# Redesigning a nanobody against DNA N-6 adenine methyltransferase

The target is DNA N-6 adenine methyltransferase, possibly a single domain of it: MVSHHGSCLKNEHYTPRAIFDYIHCVSGEIDLDVASDEIGNRAARAKKYFTKDDDGFTKDWEANVVFCNPPGRTKESMHLPGQTEWFNKMCFEHRARSFTEGWFIGYSIELLCKVGYNAFKYCLCVPQPGKQTGNSHFVSGMGRVMFDAYDPVTDERVKQKSPMHGNVIIYFPPMNYKFSNVQIPKFEKVFKNVGAIHLSTDYQK

The starting nanobody, numbered sequentially rather than by an antibody scheme: QLQLVESGGGLVQAGGSMRLSCAASRNIDNYVVGWHRQAPGKQRELVAKIVDDMTEYADSVKGRFTISRDNTKNTVYLQMNSLKVEDTAVYYCAARSLYSSQTYWGQGTQVTVSS

Modelled complex:
């Protein structure tokens, strides 16, 4: 993949700020972004983030609010964990109570073909066309999130207006029923403005 | 308060198999249980961990080692196959409480892999 200026950009699909604004409405500030860098954090505004050099996949994810948009894979990185492996790690860390609540970006909705039985234990949002939701500034007419690329010449994030994949946003509510009973309805209220929603029933008593 | 007792260590030829056991003094449903190892002169490293039916493994052991649990015996196992000389270490069982975050350690069991 190359940038608008011809530079080679690998694994650089930065989550739009608008999605973080919706996340902040539900969970508040992100404490830990497990797969990020300085450019990604301009939008996420997380208190802490792991970079490629930190190798967040191998770390414990101890935080209140965690965010994960896993790196994409290229031919050179096919030996590294893909979105399925990152999703399975997030499930482990959530069950281990390393974090209270979390957000996962399935940058290809095809993820659900591999992990659907586990994913539907959580809350899901499948973004819908931007014209229908009022979100044309970050969701295409096909319902695809327009992730940002980085232009090193201008030192700016640039919206990718021709996204190639449908996406899923997965919300991991608190394991404690007292908190999930508040947070799941909040997720519904906020994310119904982004797309089609599935609510977890596994946290109800 | 939780006590962990490892067993099953010893001497094994390279390419061989061995199963370690970690017996807990009480029910372990509310713990993340794992195996760590420490080779001579090296830092203690995670080998494998389990919570509920979910497992994680270090890259160096993936595909060769299997962690499992038997809740009726309050025991966690580490099945080690295709052993290599570099797997030689003291193996420690550890359990972290899901609620208090306190971690309990066993005293360790020696695993030695000869060529």
């Amino acid at each position: 993949m190359v940038s608008h200026h011809g530079s080679c950009l690998k694994n650089e699909h930065y989550t739009p700020r608008a999605i973080f604004d919706y996340i902040h409405c539900v969970s508040g500030e992100i404490d830990l972004d497990v797969a990020s860098d300085e450019i990604g954090n301009r939008a996420a505004r997380a208190k802490k983030y792991f970079t490629k050099d930190d190798d967040g996949f191998t770390k414990d994810w101890e935080a209140n609010v965690v965010f994960c948009n896993p790196p994409g894979r290229t031919k050179e990185s096919m030996h590294l964990p893909g979105q399925t492996e990152w999703f399975n790690k997030m499930c482990f860390e959530h069950r281990a109570r390393s974090f209270t609540e979390g957000w996962f970006i399935g940058y290809s909705i095809e993820l659900l073909c591999k992990v659907g039985y586990n994913a539907f234990k959580y809350c899901l949002c499948v973004p819908q066309p931007g014209k229908q939701t009022g979100n044309s500034h970050f969701v295409s007419g096909m319902g695809r999130v327009m992730f940002d690329a980085y232009d090193p010449v201008t030192d700016e994030r640039v919206k990718q207006k021709s996204p190639m994949h449908g996406n899923v946003i997965i919300y991991f509510p608190p394991m404690n029923y007292k908190f999930s009973n508040v947070q799941i309805p909040k997720f519904e209220k906020v994310f119904k403005n982004v797309g089609a929603i599935h609510l977890s029933t596994d946290y109800q008593k | 308060q939780l006590q962990l007792v490892e067993s099953g260590g010893g001497l094994v030829q390279a390419g061989g198999s061995m199963r370690l056991s970690c017996a807990a003094s009480r029910n372990i449903d509310n713990y993340v249980v794992g195996w760590h190892r420490q080779a001579p002169g090296k830092q203690r490293e995670l080998v494998a961990k389990i919570v509920d039916d979910m497992t994680e493994y270090a890259d160096s052991v993936k595909g060769r080692f299997t962690i499992s649990r038997d809740n009726t015996k309050n025991t966690v196992y580490l099945q080690m196959n295709s052993l290599k000389v570099e797997d030689t270490a003291v193996y420690y069982c550890a359990a972290r409480s899901l609620y208090s975050s306190q971690t309990y350690w066993g005293q360790g069991t020696q695993v030695t892999v000869s060529s």

Every structure and change in binding here is a prediction; none is measured.

1. What happens with p.Val51Phe in the binder's CDR2 loop, where valine rests against the target's Phe92 and Arg95? Computed binding goes down from that of the starting design, which remains the reference, or best design so far. No reliable pose emerges, but the ring may be too bulky to sit against this target helix.

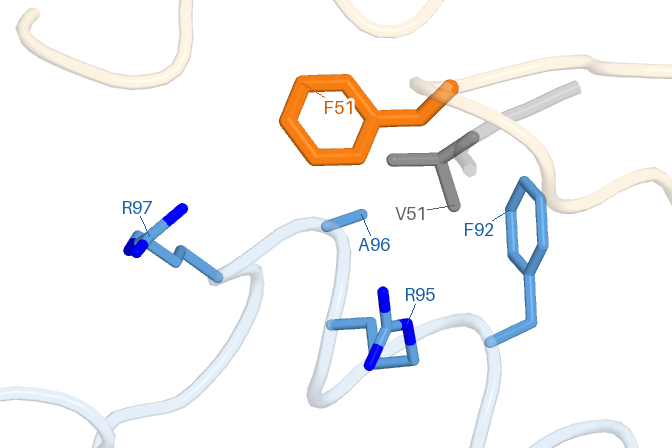
The p.Val51Phe substitution, with the old side chain gray, the new one orange, and target Phe92, Arg95, Ala96 and Arg97 blue. In every panel, a dashed line is a polar contact in that particular model; some don't hold up in repeat predictions, and the text doesn't count them.

2. How does p.Val51Tyr fare, replacing the same valine beside target Phe92 and Arg95? The predicted effect is negative, and the binder's placement is uncertain. Tyrosine is phenylalanine with an added hydroxyl, so their shared bulk is a plausible problem.

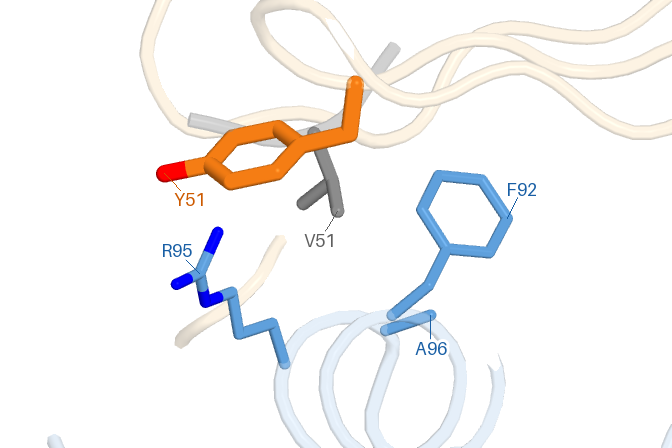
Binder p.Val51Tyr beside target Phe92, Arg95 and Ala96.

3. What does p.Arg96Trp do in CDR3, where the binder's arginine hydrogen-bonds to the backbone of target Ala96? It brings computed binding down. The new contacts are unresolved, though a rigid indole probably cannot reach that backbone as flexible arginine does.

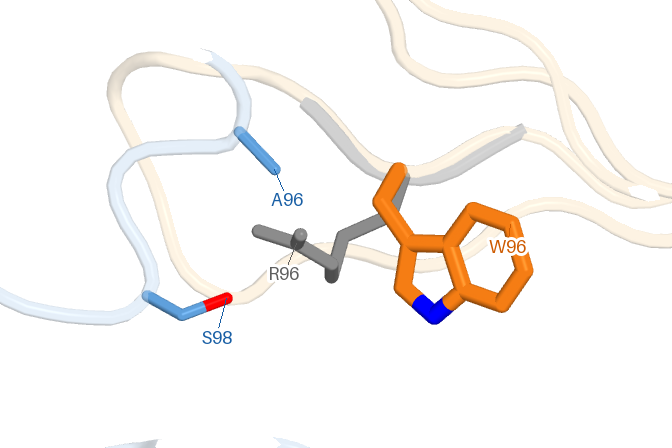
Binder p.Arg96Trp, overlaid on the reference pose, with target Ala96 and Ser98.

4. What comes of pairing p.Val51Pro with p.Leu98Phe, when the valine touches target Phe92 and Arg95 and the CDR3 leucine touches target Ala96? Together they have a negative predicted effect. The complex cannot be modelled with confidence. Proline could distort CDR2, or phenylalanine could crowd the helix, and this trial cannot separate the two.

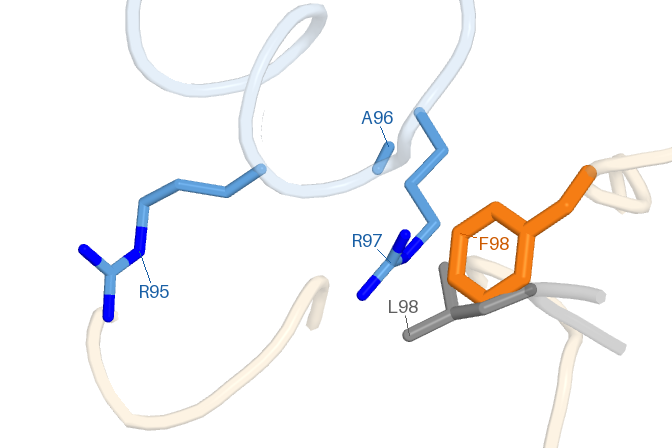
Binder p.Leu98Phe near target Arg95, Ala96 and Arg97.

5. Binder Thr55 in CDR2 only grazes target Phe92, while binder Arg96 bonds to the backbone of target Ala96, so what follows from p.Thr55Tyr with p.Arg96Glu? Computed binding goes down, with no dependable pose to inspect. Glutamate cannot donate arginine's hydrogen bond and may be repelled by nearby target Glu62, although the tyrosine could also contribute.

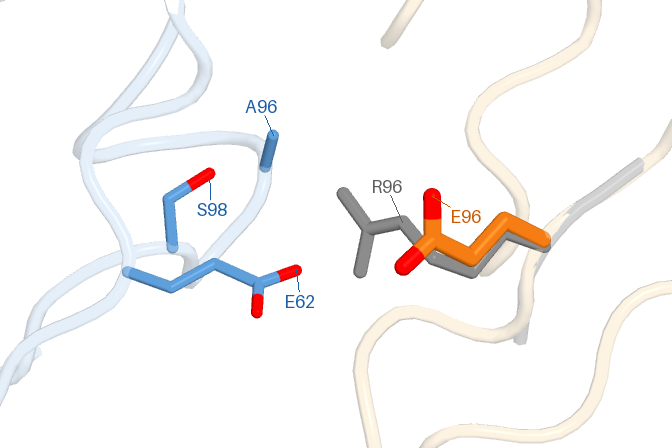
Binder p.Arg96Glu, overlaid on the reference pose, with target Glu62, Ala96 and Ser98.

6. What about p.Asp52Glu with p.Tyr57Asn in CDR2, where the aspartate forms a salt bridge with target Arg95 and the tyrosine makes no lasting target contact? The predicted effect is positive, and both substitutions enter the reference. Binder Glu52 keeps the salt bridge and also packs against Arg95, while binder Asn57 has no steady partner on the target. Elsewhere, binder Leu98 gains contact with target Arg97. Glutamate's extra methylene may help it lie along the arginine, but neither substitution is tested alone.

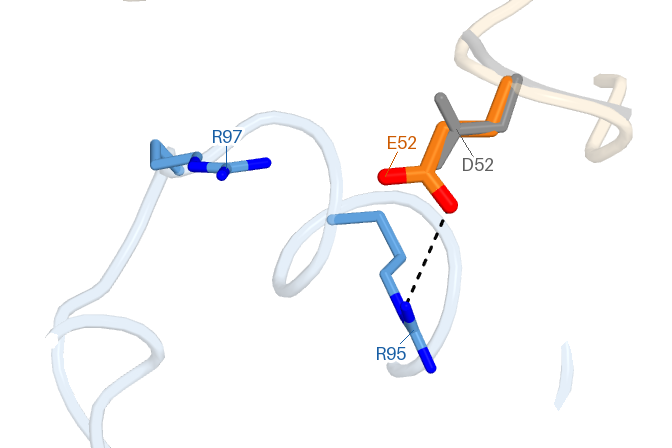
Binder p.Asp52Glu with target Arg95 and Arg97.

7. How do p.Val32Trp and p.Glu52Asn play out, given that the CDR1 valine sits against target Phe92 and Ala96 and the glutamate pairs with target Arg95? Computed binding goes far down, and the model finds no convincing placement. Tryptophan may overfill a small space, and neutral asparagine cannot form a salt bridge; either or both could be responsible.

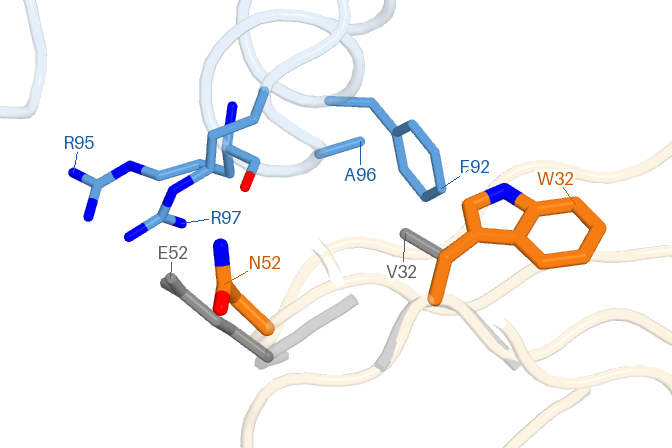
Binder p.Val32Trp and p.Glu52Asn, overlaid on the reference pose, with target Phe92, Arg95, Ala96 and Arg97.

8. Binder Leu98 lies against target Ala96 and Arg97, so what does p.Leu98Val do? Its predicted effect is strongly negative. The pose is uncertain, but valine is shorter and branches nearer the backbone, so it may not reach those partners. Being hydrophobic is apparently not enough here.

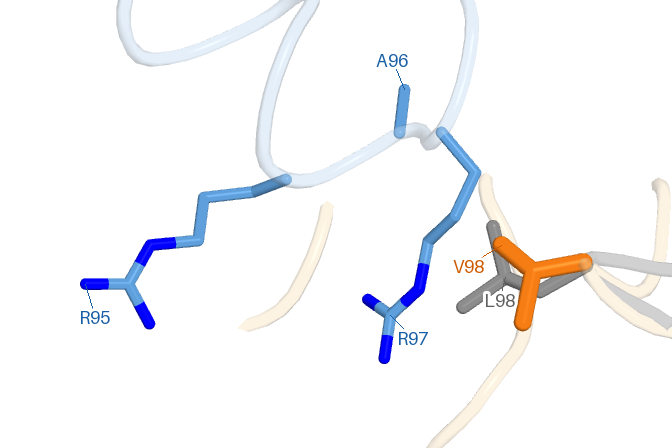
Binder p.Leu98Val, overlaid on the reference pose, with target Arg95, Ala96 and Arg97.

9. What if p.Val51Met replaces the valine now touching target Phe92, Arg95 and Ala96, while p.Glu52Asp shortens the acid paired with Arg95? Computed binding goes down sharply, leaving no trustworthy contacts to read. Methionine may fit poorly, and the return to aspartate may give up glutamate's packing, but their shares are unknown.

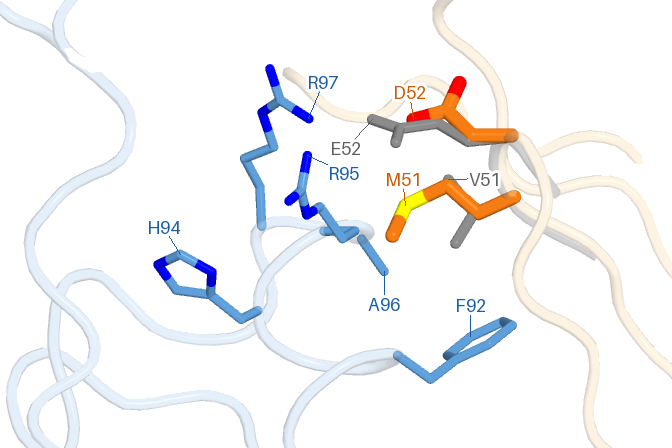
Binder p.Val51Met and p.Glu52Asp, overlaid on the reference pose, with target Phe92, His94, Arg95, Ala96 and Arg97.

10. What is the effect of p.Ser97Gly, at a CDR3 serine with no persistent target contact? The prediction is strongly negative, and no clear pose results. The serine's contacts do not explain this. Glycine might loosen the loop that positions the binder's Arg96 and Leu98.

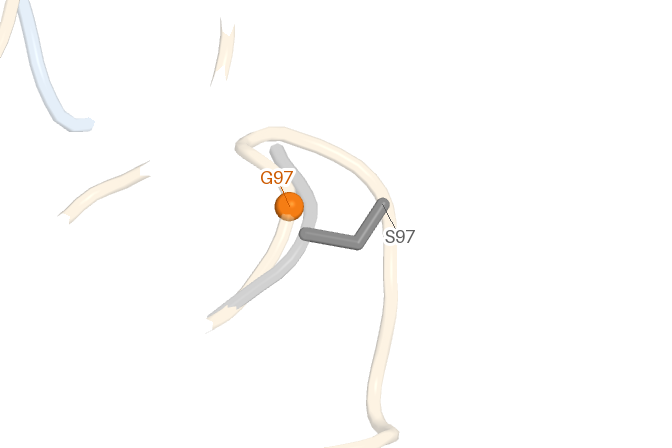
Binder p.Ser97Gly, overlaid on the reference pose, with no target residue close enough to draw.

11. Where does p.Met54Tyr lead, when this CDR2 methionine nestles against target Cys91, Phe92 and Arg95? Computed binding goes down steeply. The variant cannot be placed reliably; a flexible methionine probably follows the helix surface in a way a flat ring cannot.

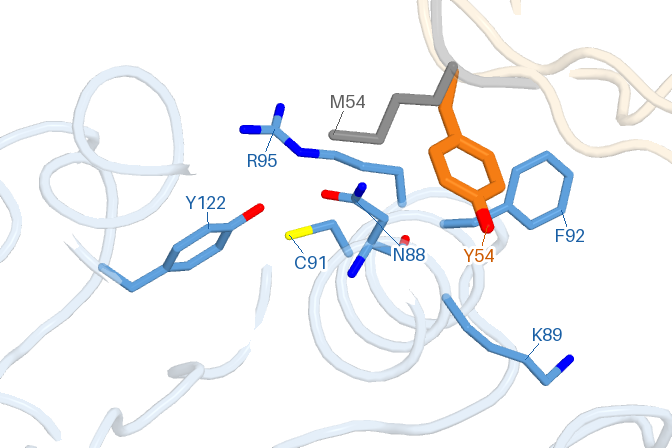
Binder p.Met54Tyr, overlaid on the reference pose, with target residues including Cys91, Phe92 and Arg95.

12. How does p.Val51Met combine with p.Thr55Ile, where the valine meets target Phe92, Arg95 and Ala96 and the threonine just brushes Phe92? The pair has a large negative predicted effect, and its binding geometry is unresolved. Every variant replacing binder Val51 has lost ground, suggesting that its compact shape matters, although methionine is never tested alone.

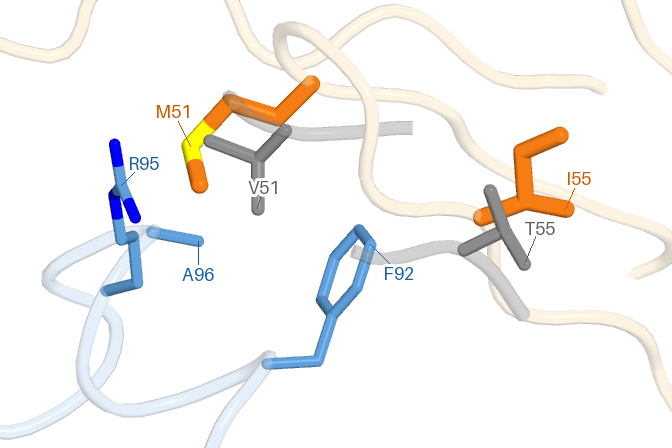
Binder p.Val51Met and p.Thr55Ile with target Phe92, Arg95 and Ala96.

13. Binder Glu56 in CDR2 forms a salt bridge with target Lys89, touches target Phe92 and lies near target Glu93, so what does p.Glu56Leu bring? Computed binding goes up markedly, and the substitution joins the reference. Leucine packs against both Lys89 and Phe92. Removing repulsion from Glu93 while offering a nonpolar surface to the ring and lysine's carbon chain likely outweighs the lost salt bridge.

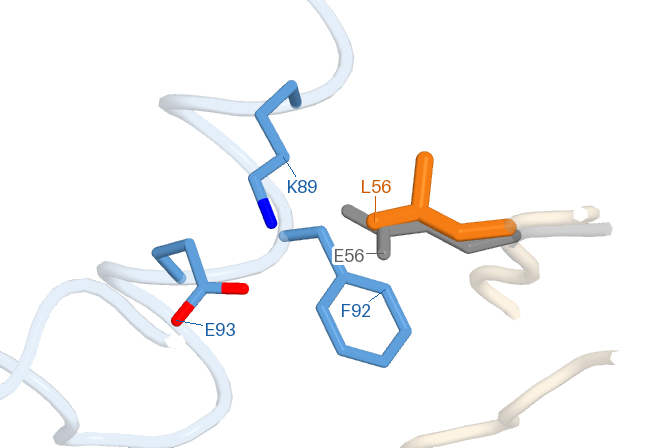
Binder p.Glu56Leu with target Lys89, Phe92 and Glu93.

14. What results from p.Ser101His, at another CDR3 serine without a steady target partner? The predicted effect is positive, so the reference takes on the histidine. It hydrogen-bonds to target Glu62 and to the backbone of target Arg97. The larger polar side chain seems to span a gap that serine cannot.

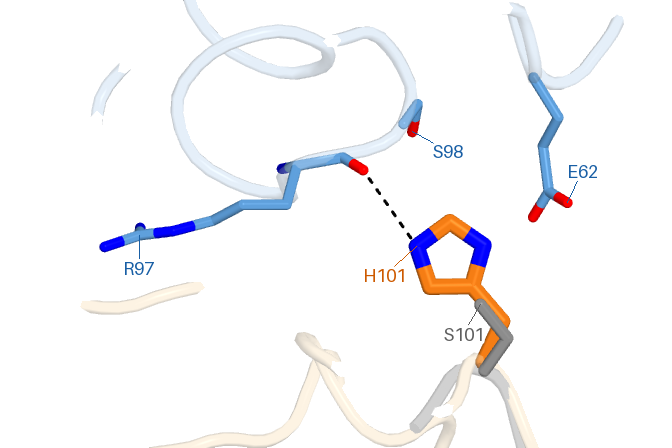
Binder p.Ser101His with target Glu62, Arg97 and Ser98.

15. What does p.Arg96Phe do, now that this binder arginine forms a salt bridge with target Glu62 and hydrogen-bonds to the target's Ser98 and Ala96 backbone? It sends computed binding far down. No credible pose is found, but phenylalanine's side chain can supply none of those polar bonds, a likely reason for the loss.

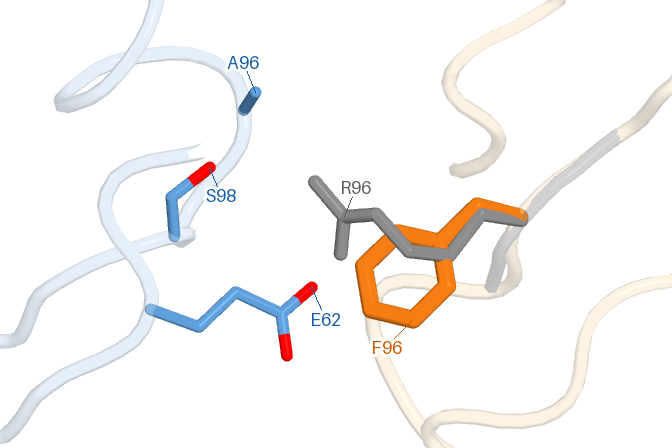
Binder p.Arg96Phe, overlaid on the reference pose, with target Glu62, Ala96 and Ser98.

The best design overall comes from trial 14 and carries p.Asp52Glu, p.Glu56Leu, p.Tyr57Asn and p.Ser101His. Its computed binding is far above that of the start, and its interface is predicted with moderate confidence.

Its sequence: QLQLVESGGGLVQAGGSMRLSCAASRNIDNYVVGWHRQAPGKQRELVAKIVEDMTLNADSVKGRFTISRDNTKNTVYLQMNSLKVEDTAVYYCAARSLYSHQTYWGQGTQVTVSS

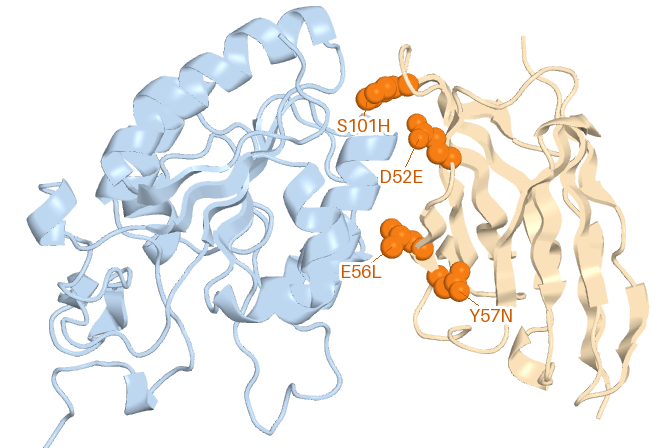
The final complex, with the target pale blue, the binder pale orange and the side chains that differ from the start as orange spheres.

The predictions favor a binder that covers the target helix around Phe92, Arg95 and Ala96 with nonpolar side chains of modest size. The binder's Val32, Val51, Met54, Leu56 and Leu98 provide this surface. Leucine is preferred to glutamate at binder position 56, near target Glu93, and to valine at position 98.

Around that patch, the models favor matched charges and hydrogen bonds. Binder Glu52 and Asp53 pair with target Arg95, and binder Lys49 pairs with target Asp60 and Glu93, despite lying near target Lys89. In CDR3, Arg96 and His101 offer polar groups that reach the target's Glu62 and its stretch from Ala96 to Ser98.

The predictions argue against aromatic rings at binder positions 51 and 54, replacing binder Arg96, shortening binder Leu98 and putting glycine between those two. Rings at binder positions 32 and 98 and changes to binder Thr55 also appear in variants with lower computed binding, but only alongside other substitutions, so the case against them is less certain.